# Reading a minibinder interface on an Actinomycetota toxin

The starting design is an 89-residue helical minibinder that lays two helices against a toxin from Actinomycetota, possibly a single domain of it.

Target: MEIHSSAGRQGVSTAEMLHAFDHSVLGDDLGEVPDRWLVIGPDWAANLLEIIVLITSTGEQMIIHAMRLRATHRILLDS

Starting binder: MSRRELRALEAALPEIRRRFLRHLRFDRLRLPNRGLGPEALTRAIVFSARGFAHRMARRFGFTSPEQRRRLVEAVQAILARQGYPPFRQ

The two are predicted to dock like this:
Amino acid sequence: MEIHSSAGRQGVSTAEMLHAFDHSVLGDDLGEVPDRWLVIGPDWAANLLEIIVLITSTGEQMIIHAMRLRATHRILLDS
Amino acid sequence: MSRRELRALEAALPEIRRRFLRHLRFDRLRLPNRGLGPEALTRAIVFSARGFAHRMARRFGFTSPEQRRRLVEAVQAILARQGYPPFRQ
Repeated sequence: MEIHSSAGRQGVSTAEMLHAFDHSVLGDDLGEVPDRWLVIGPDWAANLLEIIVLITSTGEQMIIHAMRLRATHRILLDS
Repeated sequence: MSRRELRALEAALPEIRRRFLRHLRFDRLRLPNRGLGPEALTRAIVFSARGFAHRMARRFGFTSPEQRRRLVEAVQAILARQGYPPFRQ
């Protein structure tokens, strides 16, 4: 997993990002050009983070954005 | 289901099937990171597929019970072809 240098602009650490990705509870398709995914997962305090993951043409994964889960995206967790 | 509701469903299904194949591929990359055994991984993938179906129904505005049933059937057909058990609606 790679992490873009700008991913931490909202104050989420790289360690928090990796933890949330590794324990993620949802992946939602944001489009194929580029191949982007919304990932929702907890930090160590059980706060939900939203993460954007880019998938390269070779299948490599890069976190390009991370922040606390916005209210507008909480509906994605409803079943 | 009205004829209008059926046409809307049928028009959307090719895109929904394509999106689900992408969704399933990403889950296979994402979910093993949780250190799940094979049975737990299967359950997680099937549960995620159920969530996908519900999100697609909301995204495309499928409010009719028959539209929702047919959407679920399309997703479950792909799951079955990939060797997964069905989910509960």

All structures and binding outcomes here come from computation, not from measurement.

On binder helix 1, Arg22 pairs with the target's Asp29, Glu32 and Asp35 and lies against its Trp37. Binder Phe26 covers the target's Gly27, Trp37, Val39 and Ile55, while binder Arg30 hydrogen bonds to target Ser24. From helix 2, Arg55 and Arg59 both pair with target Asp28.

Each mutant is built on and compared with the incumbent, the best design so far. Replacements always refer to the binder.

## Helix 2 and the target's Ile75 and Asp28

R58N is predicted to leave binding about the same. Arg58 hydrogen bonds to the backbone of target Ile75, whereas the shorter Asn keeps no steady contact, so that bond appears dispensable. The starting design stays.

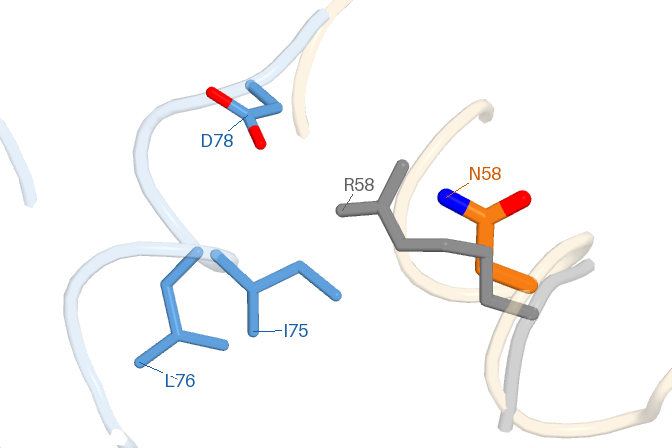
R58N near target Ile75, Leu76 and Asp78, with the old side chain gray, the new one orange and the target's residues blue. Throughout, dashed lines are the polar contacts of just the one model drawn; only those that persist from model to model count as bonds in the text.

R18M+R55K+R59K is predicted to weaken binding greatly, and is dropped. Arg18 has no steady partner, but Arg55 and Arg59 share target Asp28, and Arg55 also rests against target Leu26 and Leu76. The mutant cannot be placed reliably. Lysine keeps the charge but lacks arginine's flat, multidentate head, which may matter here.

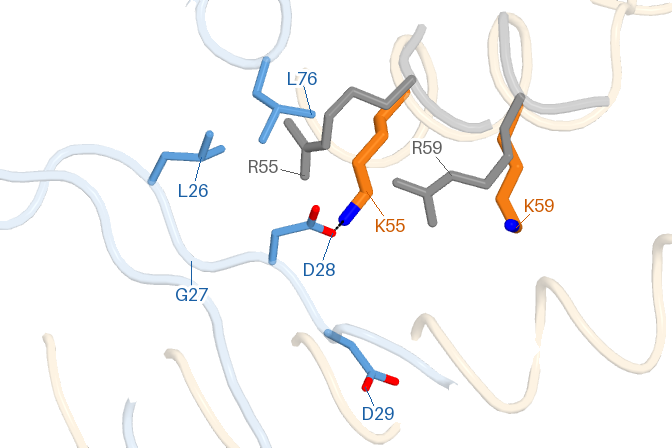
R55K and R59K beside target Leu26, Asp28 and Leu76.

## Helix 1 along the target's strands and loops

F26L+R34T+H54Q is strongly disfavored by the calculation and is discarded, with no dependable bound model. In the incumbent, Arg34 only grazes the target and His54 touches target Ser79. Losing the Phe26 ring is the likeliest cause, since leucine covers less hydrophobic surface, though it is not tested alone.

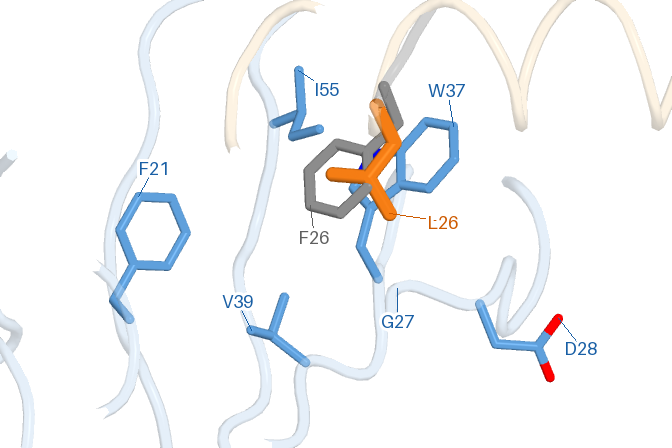
F26L among target Gly27, Trp37, Val39 and Ile55.

R19D+R22P+R34K is expected to hurt badly and is rejected. Its placement is uncertain, but the chemistry suggests reasons: proline removes the Arg22 salt bridges and disrupts a helix, and Asp19 brings negative charge near target Asp29.

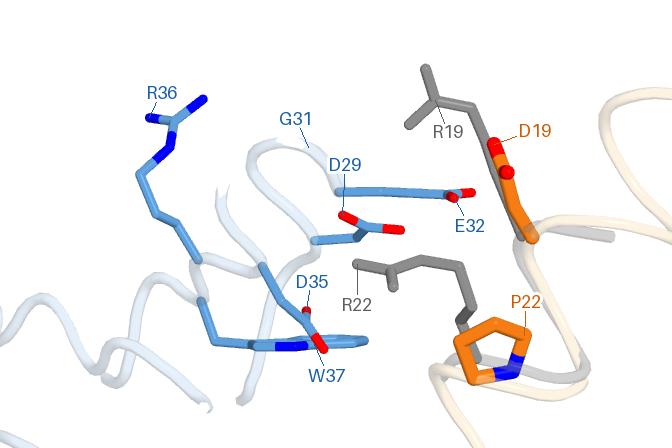
R22P and R19D, overlaid on the earlier design's pose, near target Asp29, Glu32, Asp35 and Trp37.

R18Y+R19A+R50T is predicted to destabilize the complex severely, so the incumbent stays. No convincing pose emerges, and the old contacts do not explain why: Arg19 only brushes target Asp29, Arg50 brushes target Ser79, and Arg18 has no steady contact. Removing three positive charges against an acidic surface may contribute.

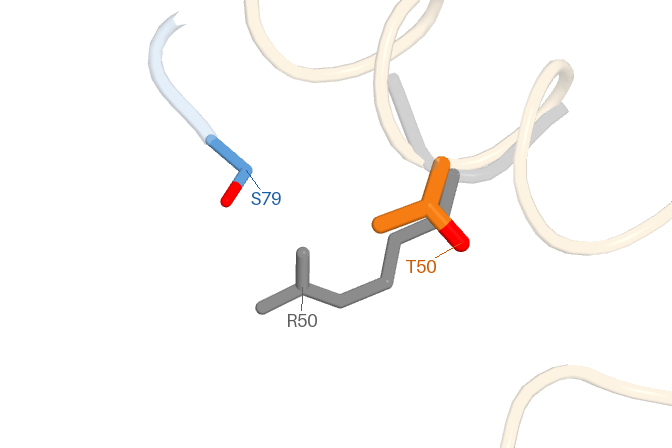
R50T near target Ser79, with the mutant overlaid on the earlier design's pose.

F26Y+H54Y+R58N makes no clear difference to predicted binding and is not kept. Tyr26 retains the target's Trp37, Val39 and Ile55, gives up Gly27, and hydrogen bonds to Gln61. Binder Asn33 picks up target Phe21, while positions 54 and 58 lose their contacts. A second kind of aromatic ring evidently fits at 26.

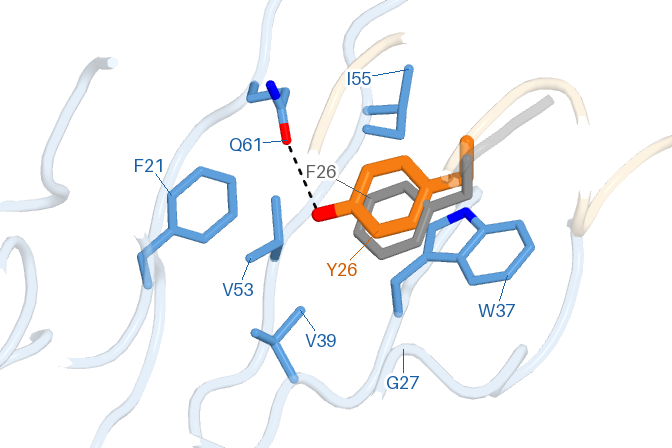
F26Y with target Trp37, Val39, Ile55 and Gln61.

R18K+F26D+R58S is predicted to impair binding sharply and is set aside without a trustworthy pose. Position 58 has already tolerated losing its arginine, so suspicion falls mainly on Asp26, a small charged group replacing the ring on a hydrophobic patch.

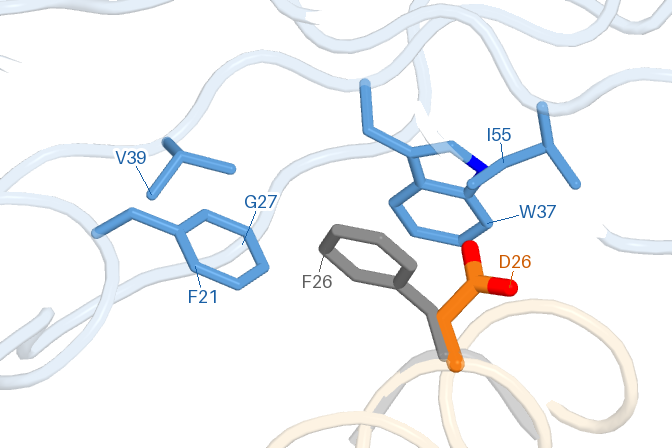
F26D, overlaid on the earlier design's pose, facing target Trp37, Val39 and Ile55.

## Binder positions 33 and 23

N33R is predicted to strengthen binding, and becomes the incumbent. Asn33 merely touches target Asp22, while arginine forms a salt bridge with it and also lies against target Phe21. Length and positive charge both seem to suit this spot. Elsewhere, binder Arg30 settles against target Ser24, and Arg58 loses its hydrogen bond to target Ile75.

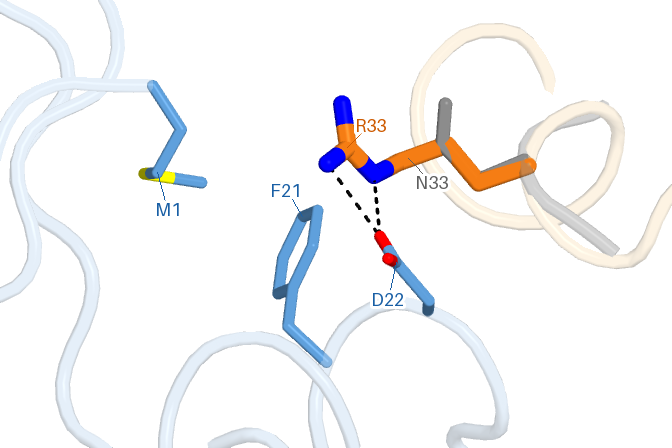
N33R beside target Phe21 and Asp22.

H23Q+F60L+Q76N is favored by the calculation, and all three replacements join N33R in the incumbent. Binder His23 hardly reaches the target, but Gln23 hydrogen bonds to the backbone of target Gly27 and leans on Trp37. Binder Arg19 also gains a salt bridge with target Asp29. Positions 60 and 76 make no steady contact before or after, so the flexible glutamine amide is the most visible explanation, although effects on the binder's fold cannot be excluded.

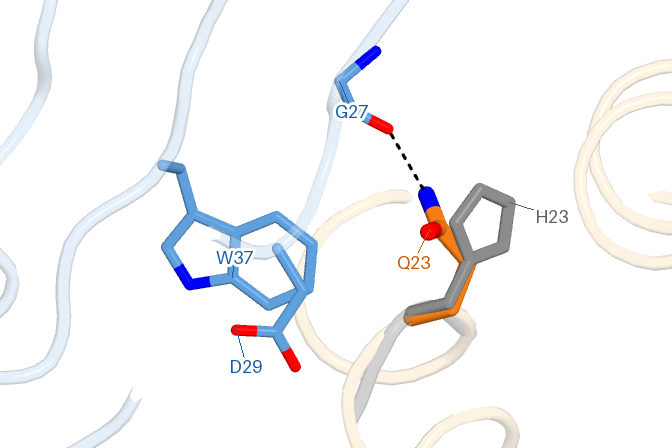
H23Q with target Gly27, Asp29 and Trp37.

## Across both binder helices

F26L+R30K+R55M is expected to hurt considerably and is not adopted. It disturbs the ring on the hydrophobic patch, the hydrogen bonds to target Ser24 and a salt bridge to target Asp28 all at once. With no reliable pose, the damage cannot be apportioned.

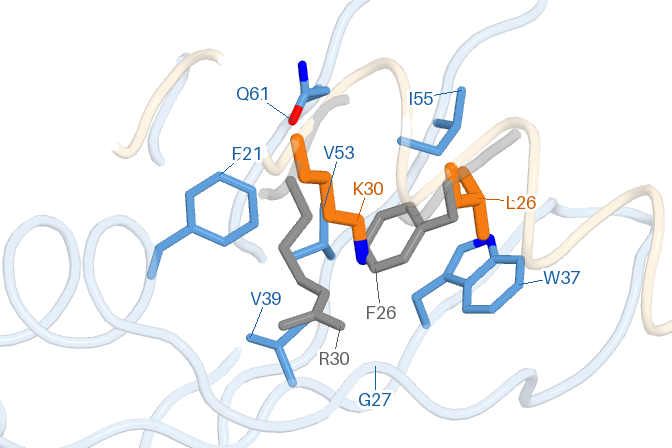
R30K and F26L, overlaid on the earlier design's pose, near target Phe21, Trp37, Val39 and Gln61.

H54L is neither favored nor disfavored by the calculation, and His54 stays. The leucine loses the contact with target Ser79, which therefore seems to contribute little.

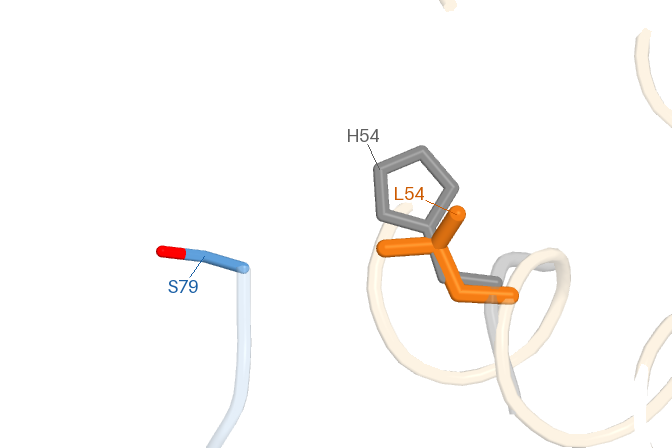
H54L next to target Ser79.

R4E+R34P+H54L leaves predicted binding essentially unchanged and is not carried forward. Position 4 has no steady contact either way, and Leu54 does touch target Ser79 here. Pro34 gives up Arg34's contact with target His23, and neighboring Arg33 loses target Phe21 and its Asp22 salt bridge. The contacts do not explain why those losses cost so little.

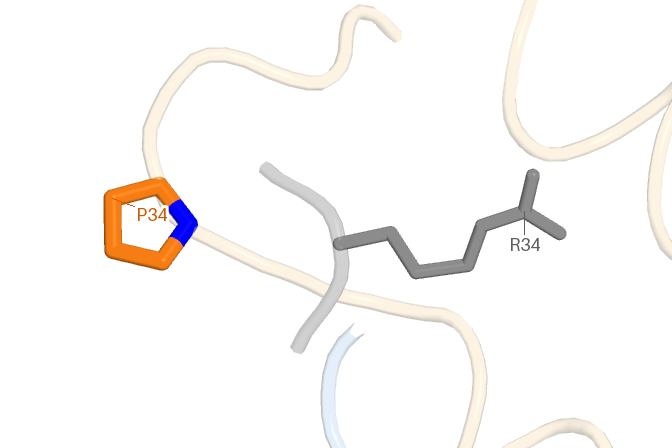
R34P, with the old binder overlaid on the new pose and no target residue close enough to draw.

R19I+R22K+R50G is predicted to weaken binding substantially and is discarded, its pose unresolved. Isoleucine cannot keep Arg19's salt bridge to target Asp29, lysine may not span the acidic cluster as Arg22 does, and glycine could loosen helix 2.

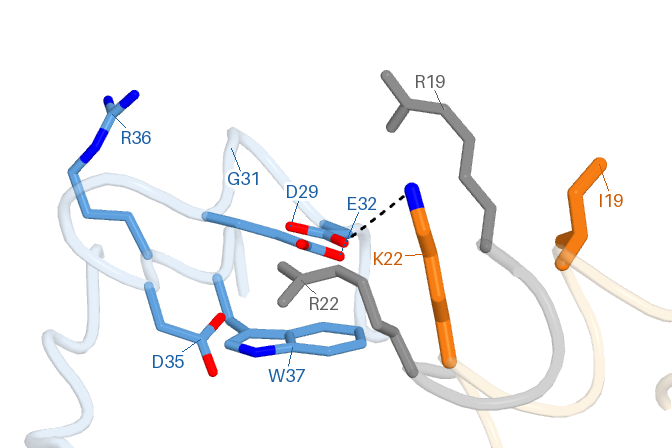
R22K and R19I near target Asp29, Glu32, Asp35 and Trp37.

## Binder position 34 and the target's C-terminal end

R34P+G51Q+H54L is expected neither to help nor to hurt, so the incumbent holds. Gln51 only skims target Leu76 through Ser79, where glycine has no steady contact, and Leu54 touches Ser79. Contact with target His23 disappears again, along with Arg33's salt bridge and its contact with target Phe21.

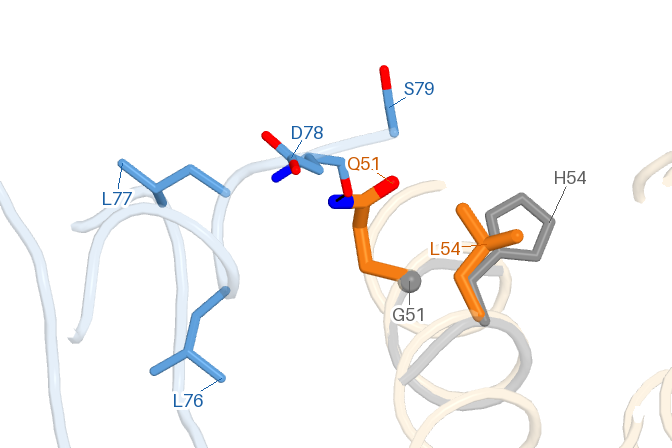
H54L and G51Q alongside target Leu76, Leu77, Asp78 and Ser79.

R34P+H54L+Q82E is predicted to bind about as well as the incumbent and is passed over. Position 82, on helix 3, has no steady target contact with either side chain, and Leu54 still meets target Ser79. The same losses recur at binder positions 33 and 34, suggesting that proline disturbs its neighbor at a tolerant edge of the interface.

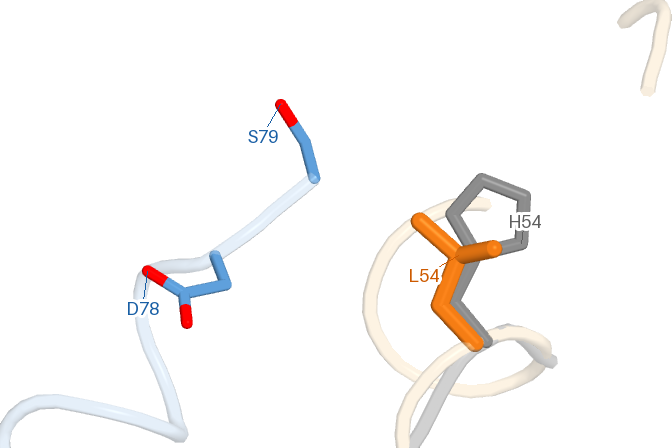
H54L near target Asp78 and Ser79.

## The middle of helix 1

R30E is heavily disfavored by the calculation and is rejected. Arg30 hydrogen bonds to both the side chain and backbone of target Ser24 and rests on target Leu26. With glutamate, no credible pose remains. This single replacement shows how sensitive the position is, probably because glutamate cannot donate those bonds and brings negative charge to an acidic target.

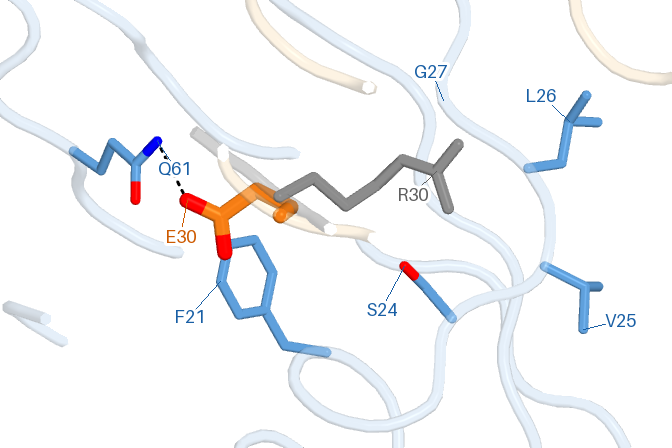
R30E near target Ser24, Val25 and Leu26.

R22A+L29I+R34K is predicted to impair binding markedly and is dropped. Ala22 still touches target Trp37, but the salt bridges to Asp29, Glu32 and Asp35 vanish. Binder Arg18 also loses its pairing with target Glu32, and Arg58 its contact with target Ile75. Position 29 grazes target Gln61 as before, while Lys34 keeps target His23 and adds a backbone hydrogen bond to Ser24. The missing charge pairs are the most plausible cause.

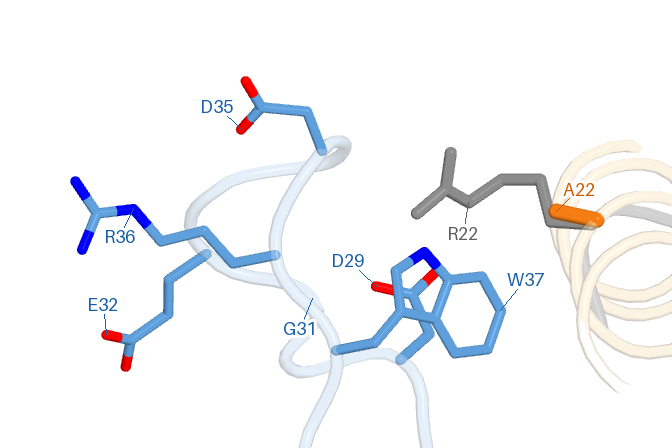
R22A facing target Asp29, Glu32, Asp35 and Trp37.

L21P is predicted to destabilize the complex greatly and is not kept. Leu21 has no steady target contact, yet the mutant cannot be docked with confidence. Proline probably distorts helix 1 right beside Arg22, a worse location than position 34.

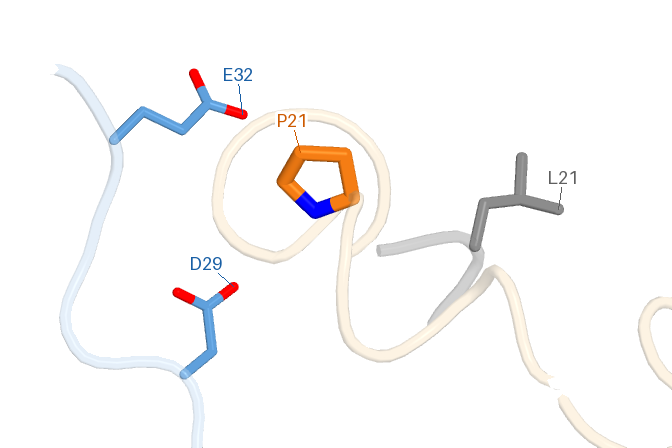
L21P, overlaid on the earlier design's pose, near target Asp29 and Glu32.

## What this target wants

The best design carries H23Q+N33R+F60L+Q76N. It is predicted to bind far better than the start, and its interface is modelled with confidence.

Final binder: MSRRELRALEAALPEIRRRFLRQLRFDRLRLPRRGLGPEALTRAIVFSARGFAHRMARRLGFTSPEQRRRLVEAVNAILARQGYPPFRQ

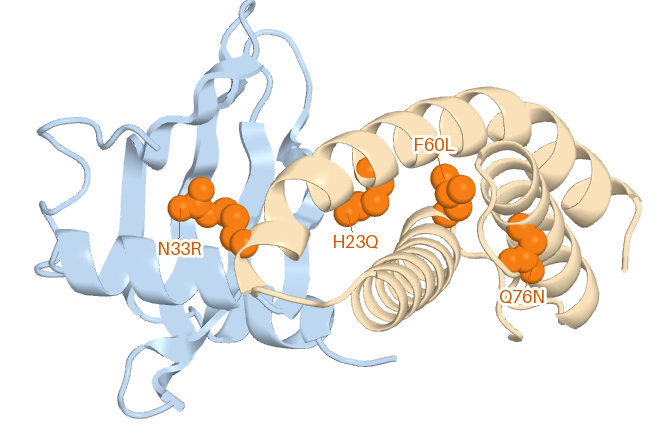
The final complex, with the target pale blue, the binder pale orange and side chains that differ from the start as orange spheres.

The predictions favor an arginine-rich binder face surrounding an aromatic ring. That ring, Phe or Tyr at binder position 26, covers the target's Trp37, Val39 and Ile55. Arg22, supported by Arg18 and Arg19, meets the target's Asp29, Glu32 and Asp35, while Arg55 and Arg59 hold Asp28. Much of this evidence comes from combined replacements, whereas single ones support Arg30 at target Ser24 and Arg33 near target Phe21 and Asp22. Gln23, bonded to the target's Gly27 backbone, is favored as part of a group.

Binder positions 34, 54 and 58 appear permissive. The calculations argue against acidic residues at 26 or 30, losing the ring at 26, removing the central arginines or assuming lysine can stand in for them, and putting proline in the middle of helix 1.